A binder for this site on NADH dehydrogenase from Verrucomicrobiota had to cover a largely greasy surface of helices and loops while accommodating the acidic side chains and exposed backbone scattered across it. All structures here were computer models, and the binding outcomes were predicted from them rather than measured.

Target: MQPLSNQTLEAIGKLVMQYPQPKSAIVPILHVLQKELWSINLDVLSFVSDMLSLPLLEVESVASFYPDFSRTQVARYDIRVCRSIACGMQESNRVAEILLHKLGCPAFGLPSADNNYSVDFCECLACCDQGPNVKINHAVFHKITPEKANAFVEYIKNEFLYNEPSS

Starting nanobody: DVQLQASGGGSVQAGGSLRLSCVASQNISNFYVLGWYRQVPGSQRERVALINIRGNSYAGSVEGRFTISRDNAKNSIYLQMNNLKPEDSAVYYCRASNPYSYWGQGTQVTVSS

Here is the predicted structure of the unmutated complex.
Amino acid sequence: MQPLSNQTLEAIGKLVMQYPQPKSAIVPILHVLQKELWSINLDVLSFVSDMLSLPLLEVESVASFYPDFSRTQVARYDIRVCRSIACGMQESNRVAEILLHKLGCPAFGLPSADNNYSVDFCECLACCDQGPNVKINHAVFHKITPEKANAFVEYIKNEFLYNEPSS
Amino acid sequence: DVQLQASGGGSVQAGGSLRLSCVASQNISNFYVLGWYRQVPGSQRERVALINIRGNSYAGSVEGRFTISRDNAKNSIYLQMNNLKPEDSAVYYCRASNPYSYWGQGTQVTVSS
């Protein structure tokens, strides 16, 4: 478990200065933290509480209005395939099946054995004219058709595994 | 990972002073939460003093007697404890958080009447 990046710390510092009341900075800070962290758990909420000198219950209460903050990332790379009707649902289902199998995930929403990958579905990514769309953590990839899915798997494995620290 | 080494505890008569030190294995300038906590056996750990974005803060029972400080060049956090009382006796733990907490191993403070 690593300290936050300097970029994230600078962003948090700017947000604190931008909002006159500390309570108003809770949500923007949680969004910045969520970009770097797997989950917004009680430890993270406690950090925000301590950093801003706010009661933990108040921080928890504000966070509870936003369902995305309760989402837990179960693998290093959270892969979501858009399956809205406008994105060609059957093509998207086929892509998701290929990714699931080729990345070694036992089922949708469950991580691969090495905890590197999880594959699941999401609703519309507001890019349906460029579908099938696949989101990996925060990055969106367009036009990932079943015909391209095997090459896309190799891209995913090479981009992440080769760049991962080995020791 | 960040490792914290606490020191400076000991035995002192009531009214005396102690200075606790906590040395971090890594740069602490990037930590938005630094603190000292204390625990008496059988009780929950309680916050004594904190440094955060809003400044320094203290538990009411120690305000005016304890001073928290940091020295980024030495990667150290300090707790100056003055006018010590028997109820201040506890194991004191330093903490650094960014965003998850790292804790020192604790240092015993014993204040006799």

Residues are numbered sequentially along each chain, without an antibody numbering scheme. Every swap was in the nanobody, and each round was compared with the working design, the best up to that point.

## Round 1

With I53L/Y100L, predicted binding was much weaker. CDR2's I53 had rested on target V16 and M51, and CDR3's Y100 on target M1, D43 and V44. The variant had no reliable pose, so neither swap could be singled out.

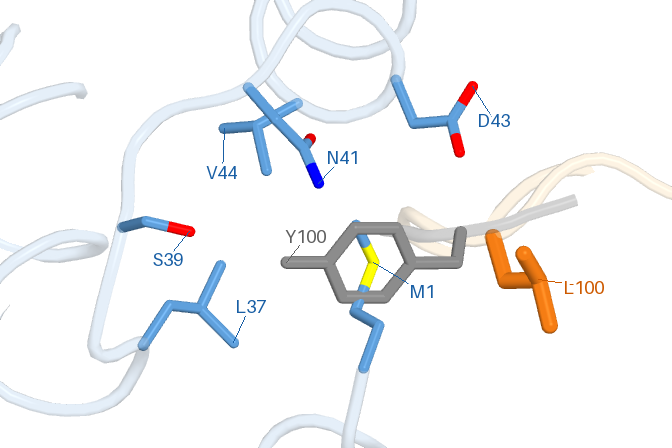
Y100L near target M1, D43 and V44, with the old side chain gray, the new one orange and target residues blue. Each close-up shows one of several predicted models, with close polar atoms joined by dashes; the text goes by what most predictions agree on, which may be fewer bonds.

## Round 2

Y32W/V33L was expected to be a much weaker binder. In CDR1, Y32 had hydrogen-bonded to the backbone of target L9 and touched L9, I12, F47 and M51, while V33 met target F47, D50 and M51. Enlarging both may have crowded this patch, though no dependable pose confirmed it.

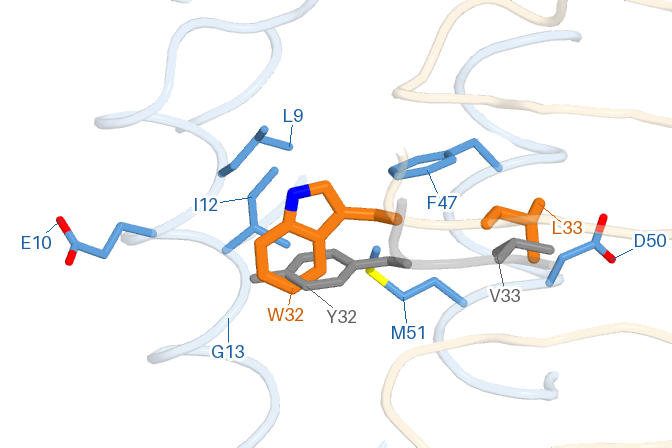
Y32W/V33L beside target L9, I12, F47 and M51.

## Round 3

N30D/Y100H weakened predicted binding sharply. CDR1's N30 had lain against target L9, where a charge might be unwelcome, and histidine offered less surface than Y100 to target M1 and V44. The pose was too uncertain to test either idea.

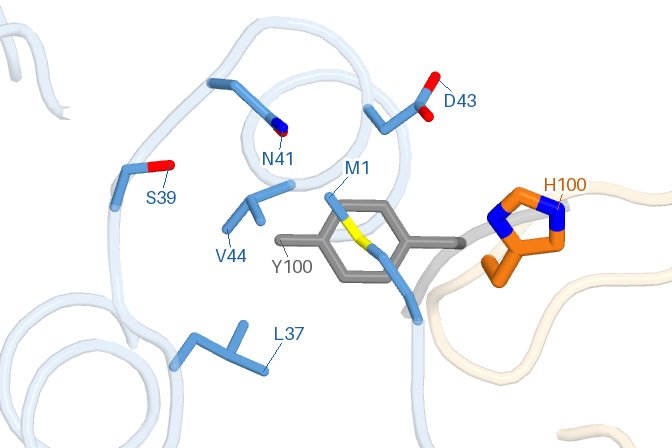
Y100H near target M1, D43 and V44.

## Round 4

For P99D/Y100M, predicted binding was far weaker, with no trustworthy pose. CDR3's P99 had sat among target L4, L37 and F47. Burying aspartate there would probably be costly, although the methionine next door may also have contributed.

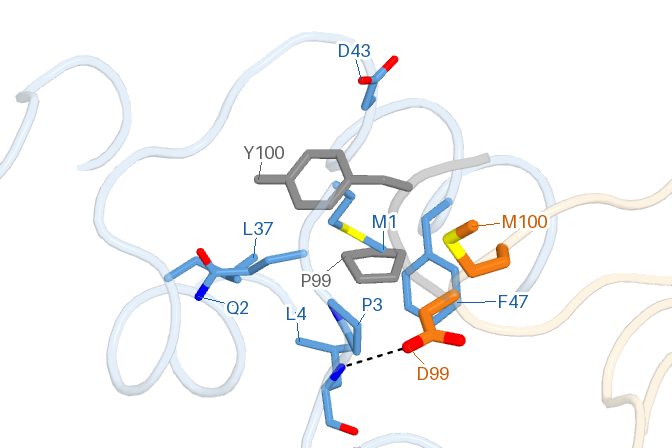
P99D/Y100M among target M1, L4, L37 and F47.

## Round 5

Y102S gave stronger predicted binding and became the working design. CDR3's Y102 had hydrogen-bonded to the backbone of target M1. Serine made no lasting contact, and the binder's D1 bonded to that backbone instead. The smaller residue may have let the chain ends settle together, but the contacts did not clearly explain the gain.

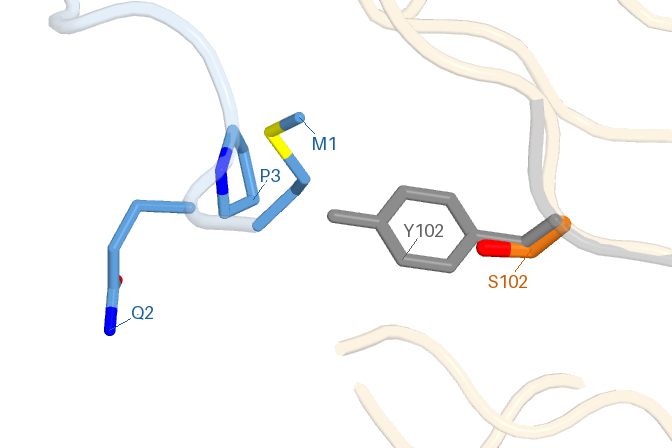
Y102S beside target M1, Q2 and P3.

## Round 6

R95S/P99A was expected to bind much more weakly. In CDR3, serine gave up the salt bridge from R95 to target D50, and alanine kept target L4 and F47 but no longer reached L37. New contacts with target G13 and M17 apparently did not compensate.

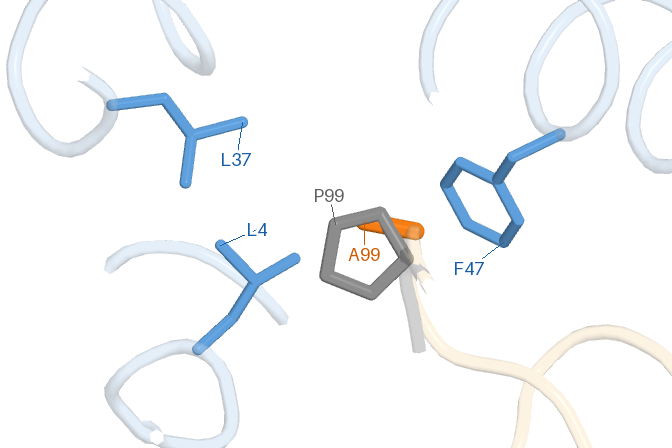
P99A against target L4, L37 and F47.

## Round 7

Predicted binding fell steeply with N30S/N98M. In the working design, N30 had hydrogen-bonded to target N6 and touched L9, while CDR3's N98 paired backbone to backbone with target L4. Methionine could in principle keep that pairing, and without a credible pose the cause stayed unclear.

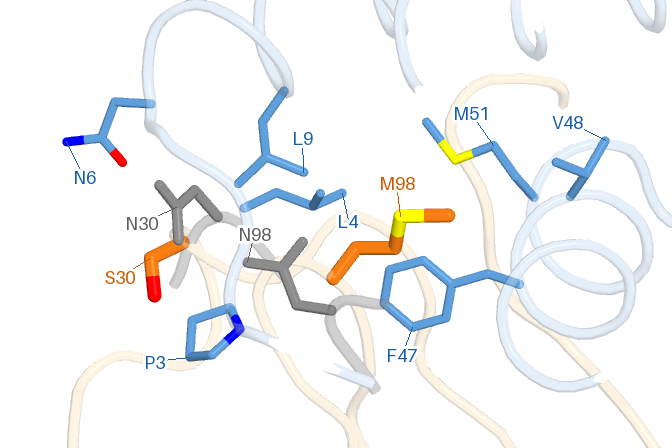
N30S/N98M near target L4, N6 and L9.

## Round 8

P99W made predicted binding far weaker. Tryptophan retained proline's partners, added target M1, D43 and V44, and hydrogen-bonded to the backbone of target Q2. Yet the binder's D1 and N30 lost their contacts. The large ring may have strained the fit, and touching more residues was no guarantee of improvement.

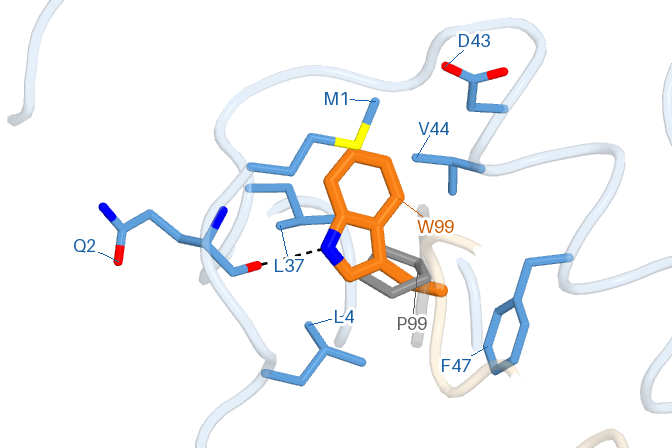
P99W among target L4, L37, V44 and F47.

## Round 9

V33P/I53L was expected to be a far weaker binder, and its pose was unresolved. Both original residues had touched target M51. Proline removes a backbone NH and could have distorted CDR1, but its effect was not separated from leucine's.

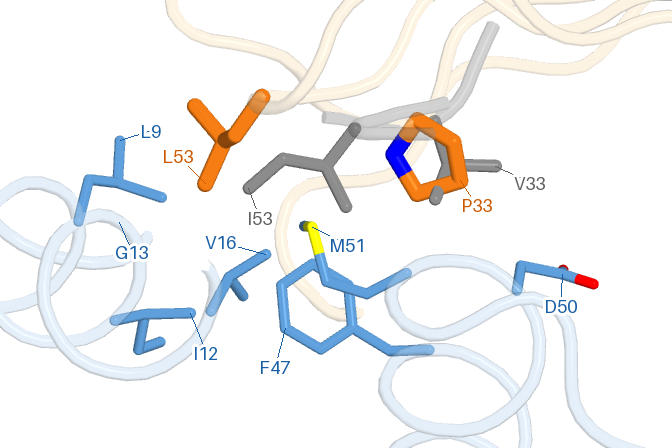
V33P/I53L near target V16, F47, D50 and M51.

## Round 10

Y32F/R54L left predicted binding essentially unchanged and was not kept. Phenylalanine lost the hydrogen bond to target L9 but still covered L9, I12 and M51, and also met F47. In CDR2, leucine touched target P22 and L52 as arginine had. Unless the effects cancelled, neither the hydroxyl nor the charge mattered much.

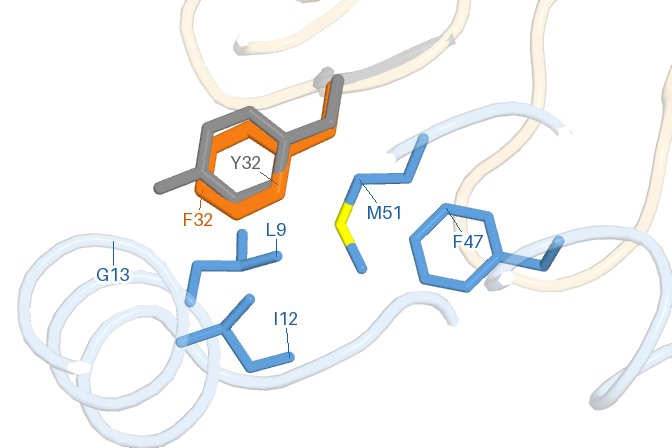
Y32F against target L9, I12, F47 and M51.

## Round 11

With R54I/P99L, predicted binding was stronger, and both swaps joined the working design. Isoleucine kept target P22 and L52, while leucine added target V44 to L4, L37 and F47. The binder's Y32 gained target G13 and N98 gained target L9, although D1 and N30 lost their contacts. Both swaps plausibly suited their nonpolar surroundings, but neither was tested alone.

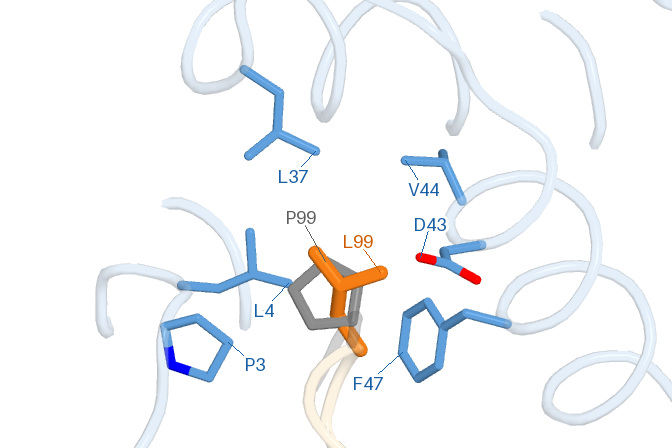
P99L among target L4, L37, V44 and F47.

## Round 12

Y32Q was expected to be a weaker binder. Glutamine still touched target L9 and F47, but lost I12, G13, M51 and tyrosine's hydrogen bonds to the target backbone. New hydrogen bonds from the binder's R47 and S57 did not rescue it. Alongside round 10, this suggested that the ring's packing mattered most.

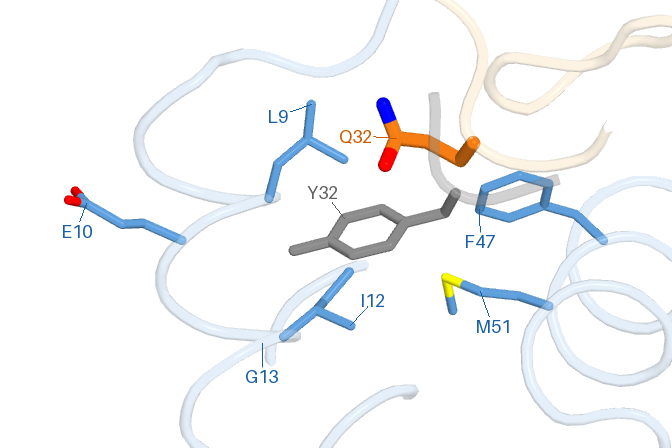
Y32Q beside target L9, I12, G13 and F47.

## Round 13

L50F/N52M led to much weaker predicted binding and no reliable pose. In CDR2, L50 had leaned on target D50, and N52 had hydrogen-bonded to target S53 and the backbone of D50 and M51. Methionine could not reproduce an amide's bonding, and phenylalanine may have added crowding.

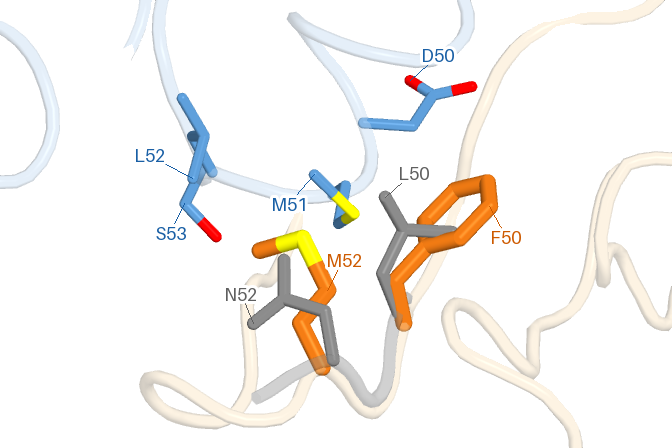
L50F/N52M, laid onto the earlier design's pose, beside target D50, M51 and S53.

## Round 14

Predicted binding was also far weaker for N52L/L99W, whose placement was uncertain. Leucine removed the amide facing target D50 and S53, while tryptophan brought bulk to the pocket around target L37 and F47. Since tryptophan had already fared poorly there, this said little about position 52 alone.

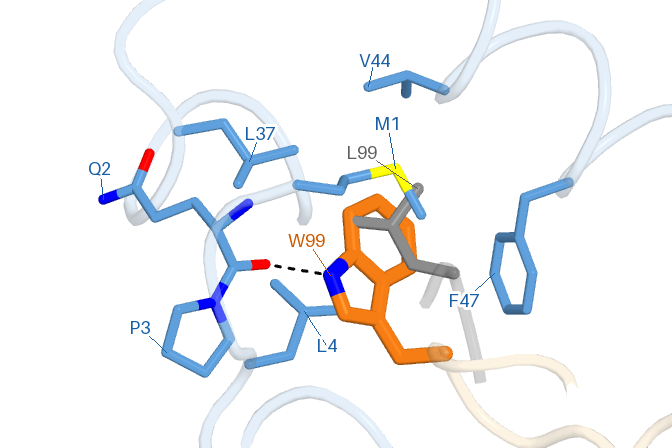
L99W among target L4, L37, V44 and F47.

## Round 15

I53S weakened predicted binding. Isoleucine had packed against target V16, whereas serine only grazed target V16 and M51. A small polar side chain probably left this greasy patch poorly covered.

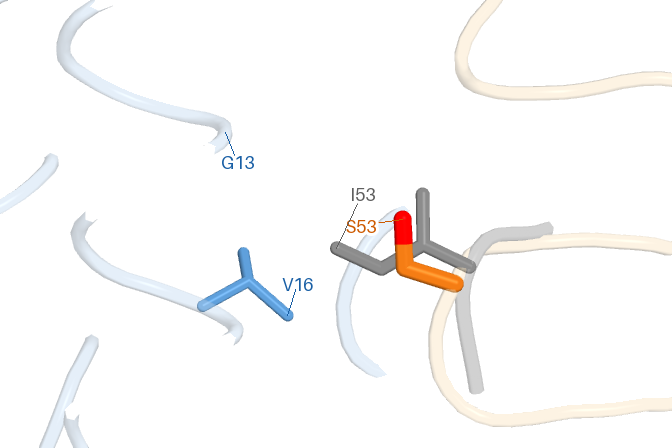
I53S near target G13 and V16.

## Round 16

R95S was expected to be a weaker binder. The salt bridge to target D50 disappeared, and serine found no stable partner. The binder's Y100 gained contact with target D43, but this single swap supported a real contribution from the charge pair.

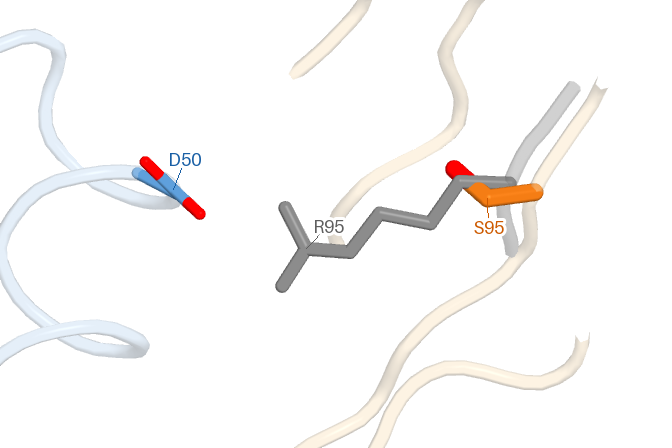
R95S opposite target D50.

## Round 17

I53L/Y100V strengthened predicted binding and became the working design. Leucine kept target V16, added M51 and formed a backbone-to-backbone hydrogen bond with it. Valine packed on target M1, which Y100 by now only brushed. The binder's Y32 and N52 shed some contacts. I53L had also appeared in rounds 1 and 9, so its effect probably depended on the accompanying residues.

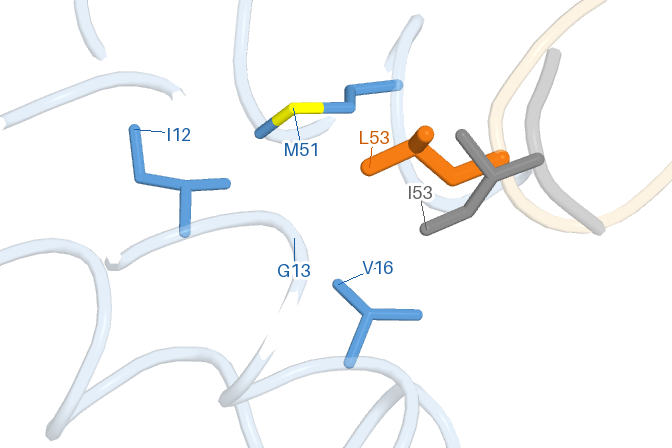
I53L beside target V16 and M51.

## Round 18

With V33L/N52D, predicted binding was much weaker and no convincing pose emerged. Leucine added bulk where V33 met target F47, D50 and M51. Aspartate replaced a hydrogen-bond donor with a negative charge near target D50, possibly causing repulsion.

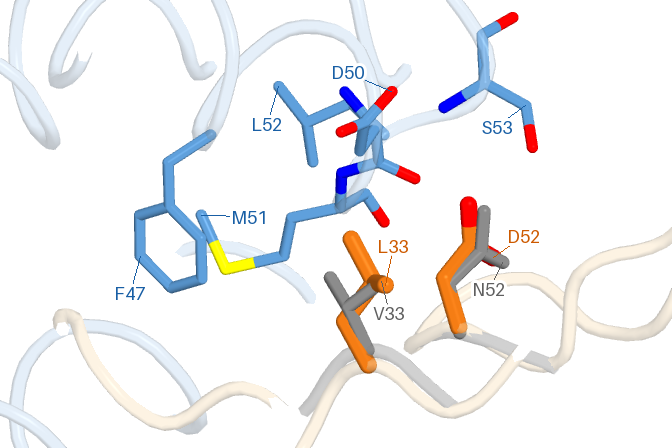
V33L/N52D, laid onto the earlier design's pose, near target F47, D50, M51 and S53.

## What the target wanted

The best design came from round 17 and carried I53L/R54I/P99L/Y100V/Y102S. Its interface was modeled with confidence, and it was expected to be a far stronger binder than the start.

Final nanobody: DVQLQASGGGSVQAGGSLRLSCVASQNISNFYVLGWYRQVPGSQRERVALINLIGNSYAGSVEGRFTISRDNAKNSIYLQMNNLKPEDSAVYYCRASNLVSSWGQGTQVTVSS

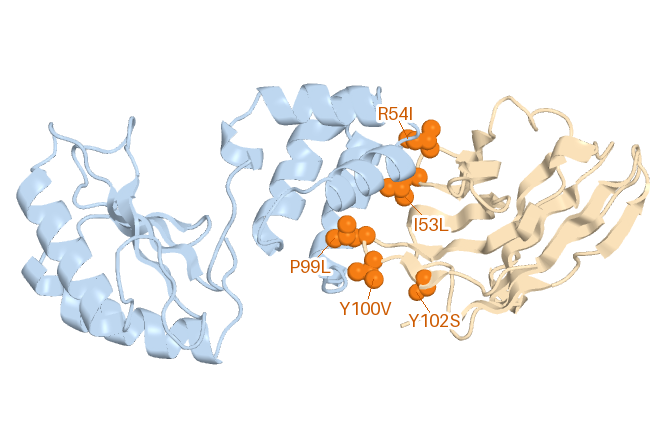
The final complex, with the target pale blue, the binder pale orange and side chains that differ from the start as orange spheres.

The predictions favored an aromatic residue at binder position 32, tyrosine or probably phenylalanine, over target L9, I12 and M51, and arginine at 95 opposite target D50. They also favored moderately sized nonpolar side chains: leucine at 99 among target L4, L37, V44 and F47, leucine at 53 on V16 and M51, isoleucine at 54 on P22 and L52, and valine at 100 on M1. These four arrived in pairs, so their individual contributions remained uncertain. Serine was preferred to tyrosine at 102.

The binder's V33, L50, N52 and N98 looked worth keeping, particularly N52 with its hydrogen bonds to target D50 and S53, though they were only changed alongside other positions. The clearest things the predictions argued against were tryptophan at 99, glutamine at 32, serine at 53 and loss of the positive charge at 95.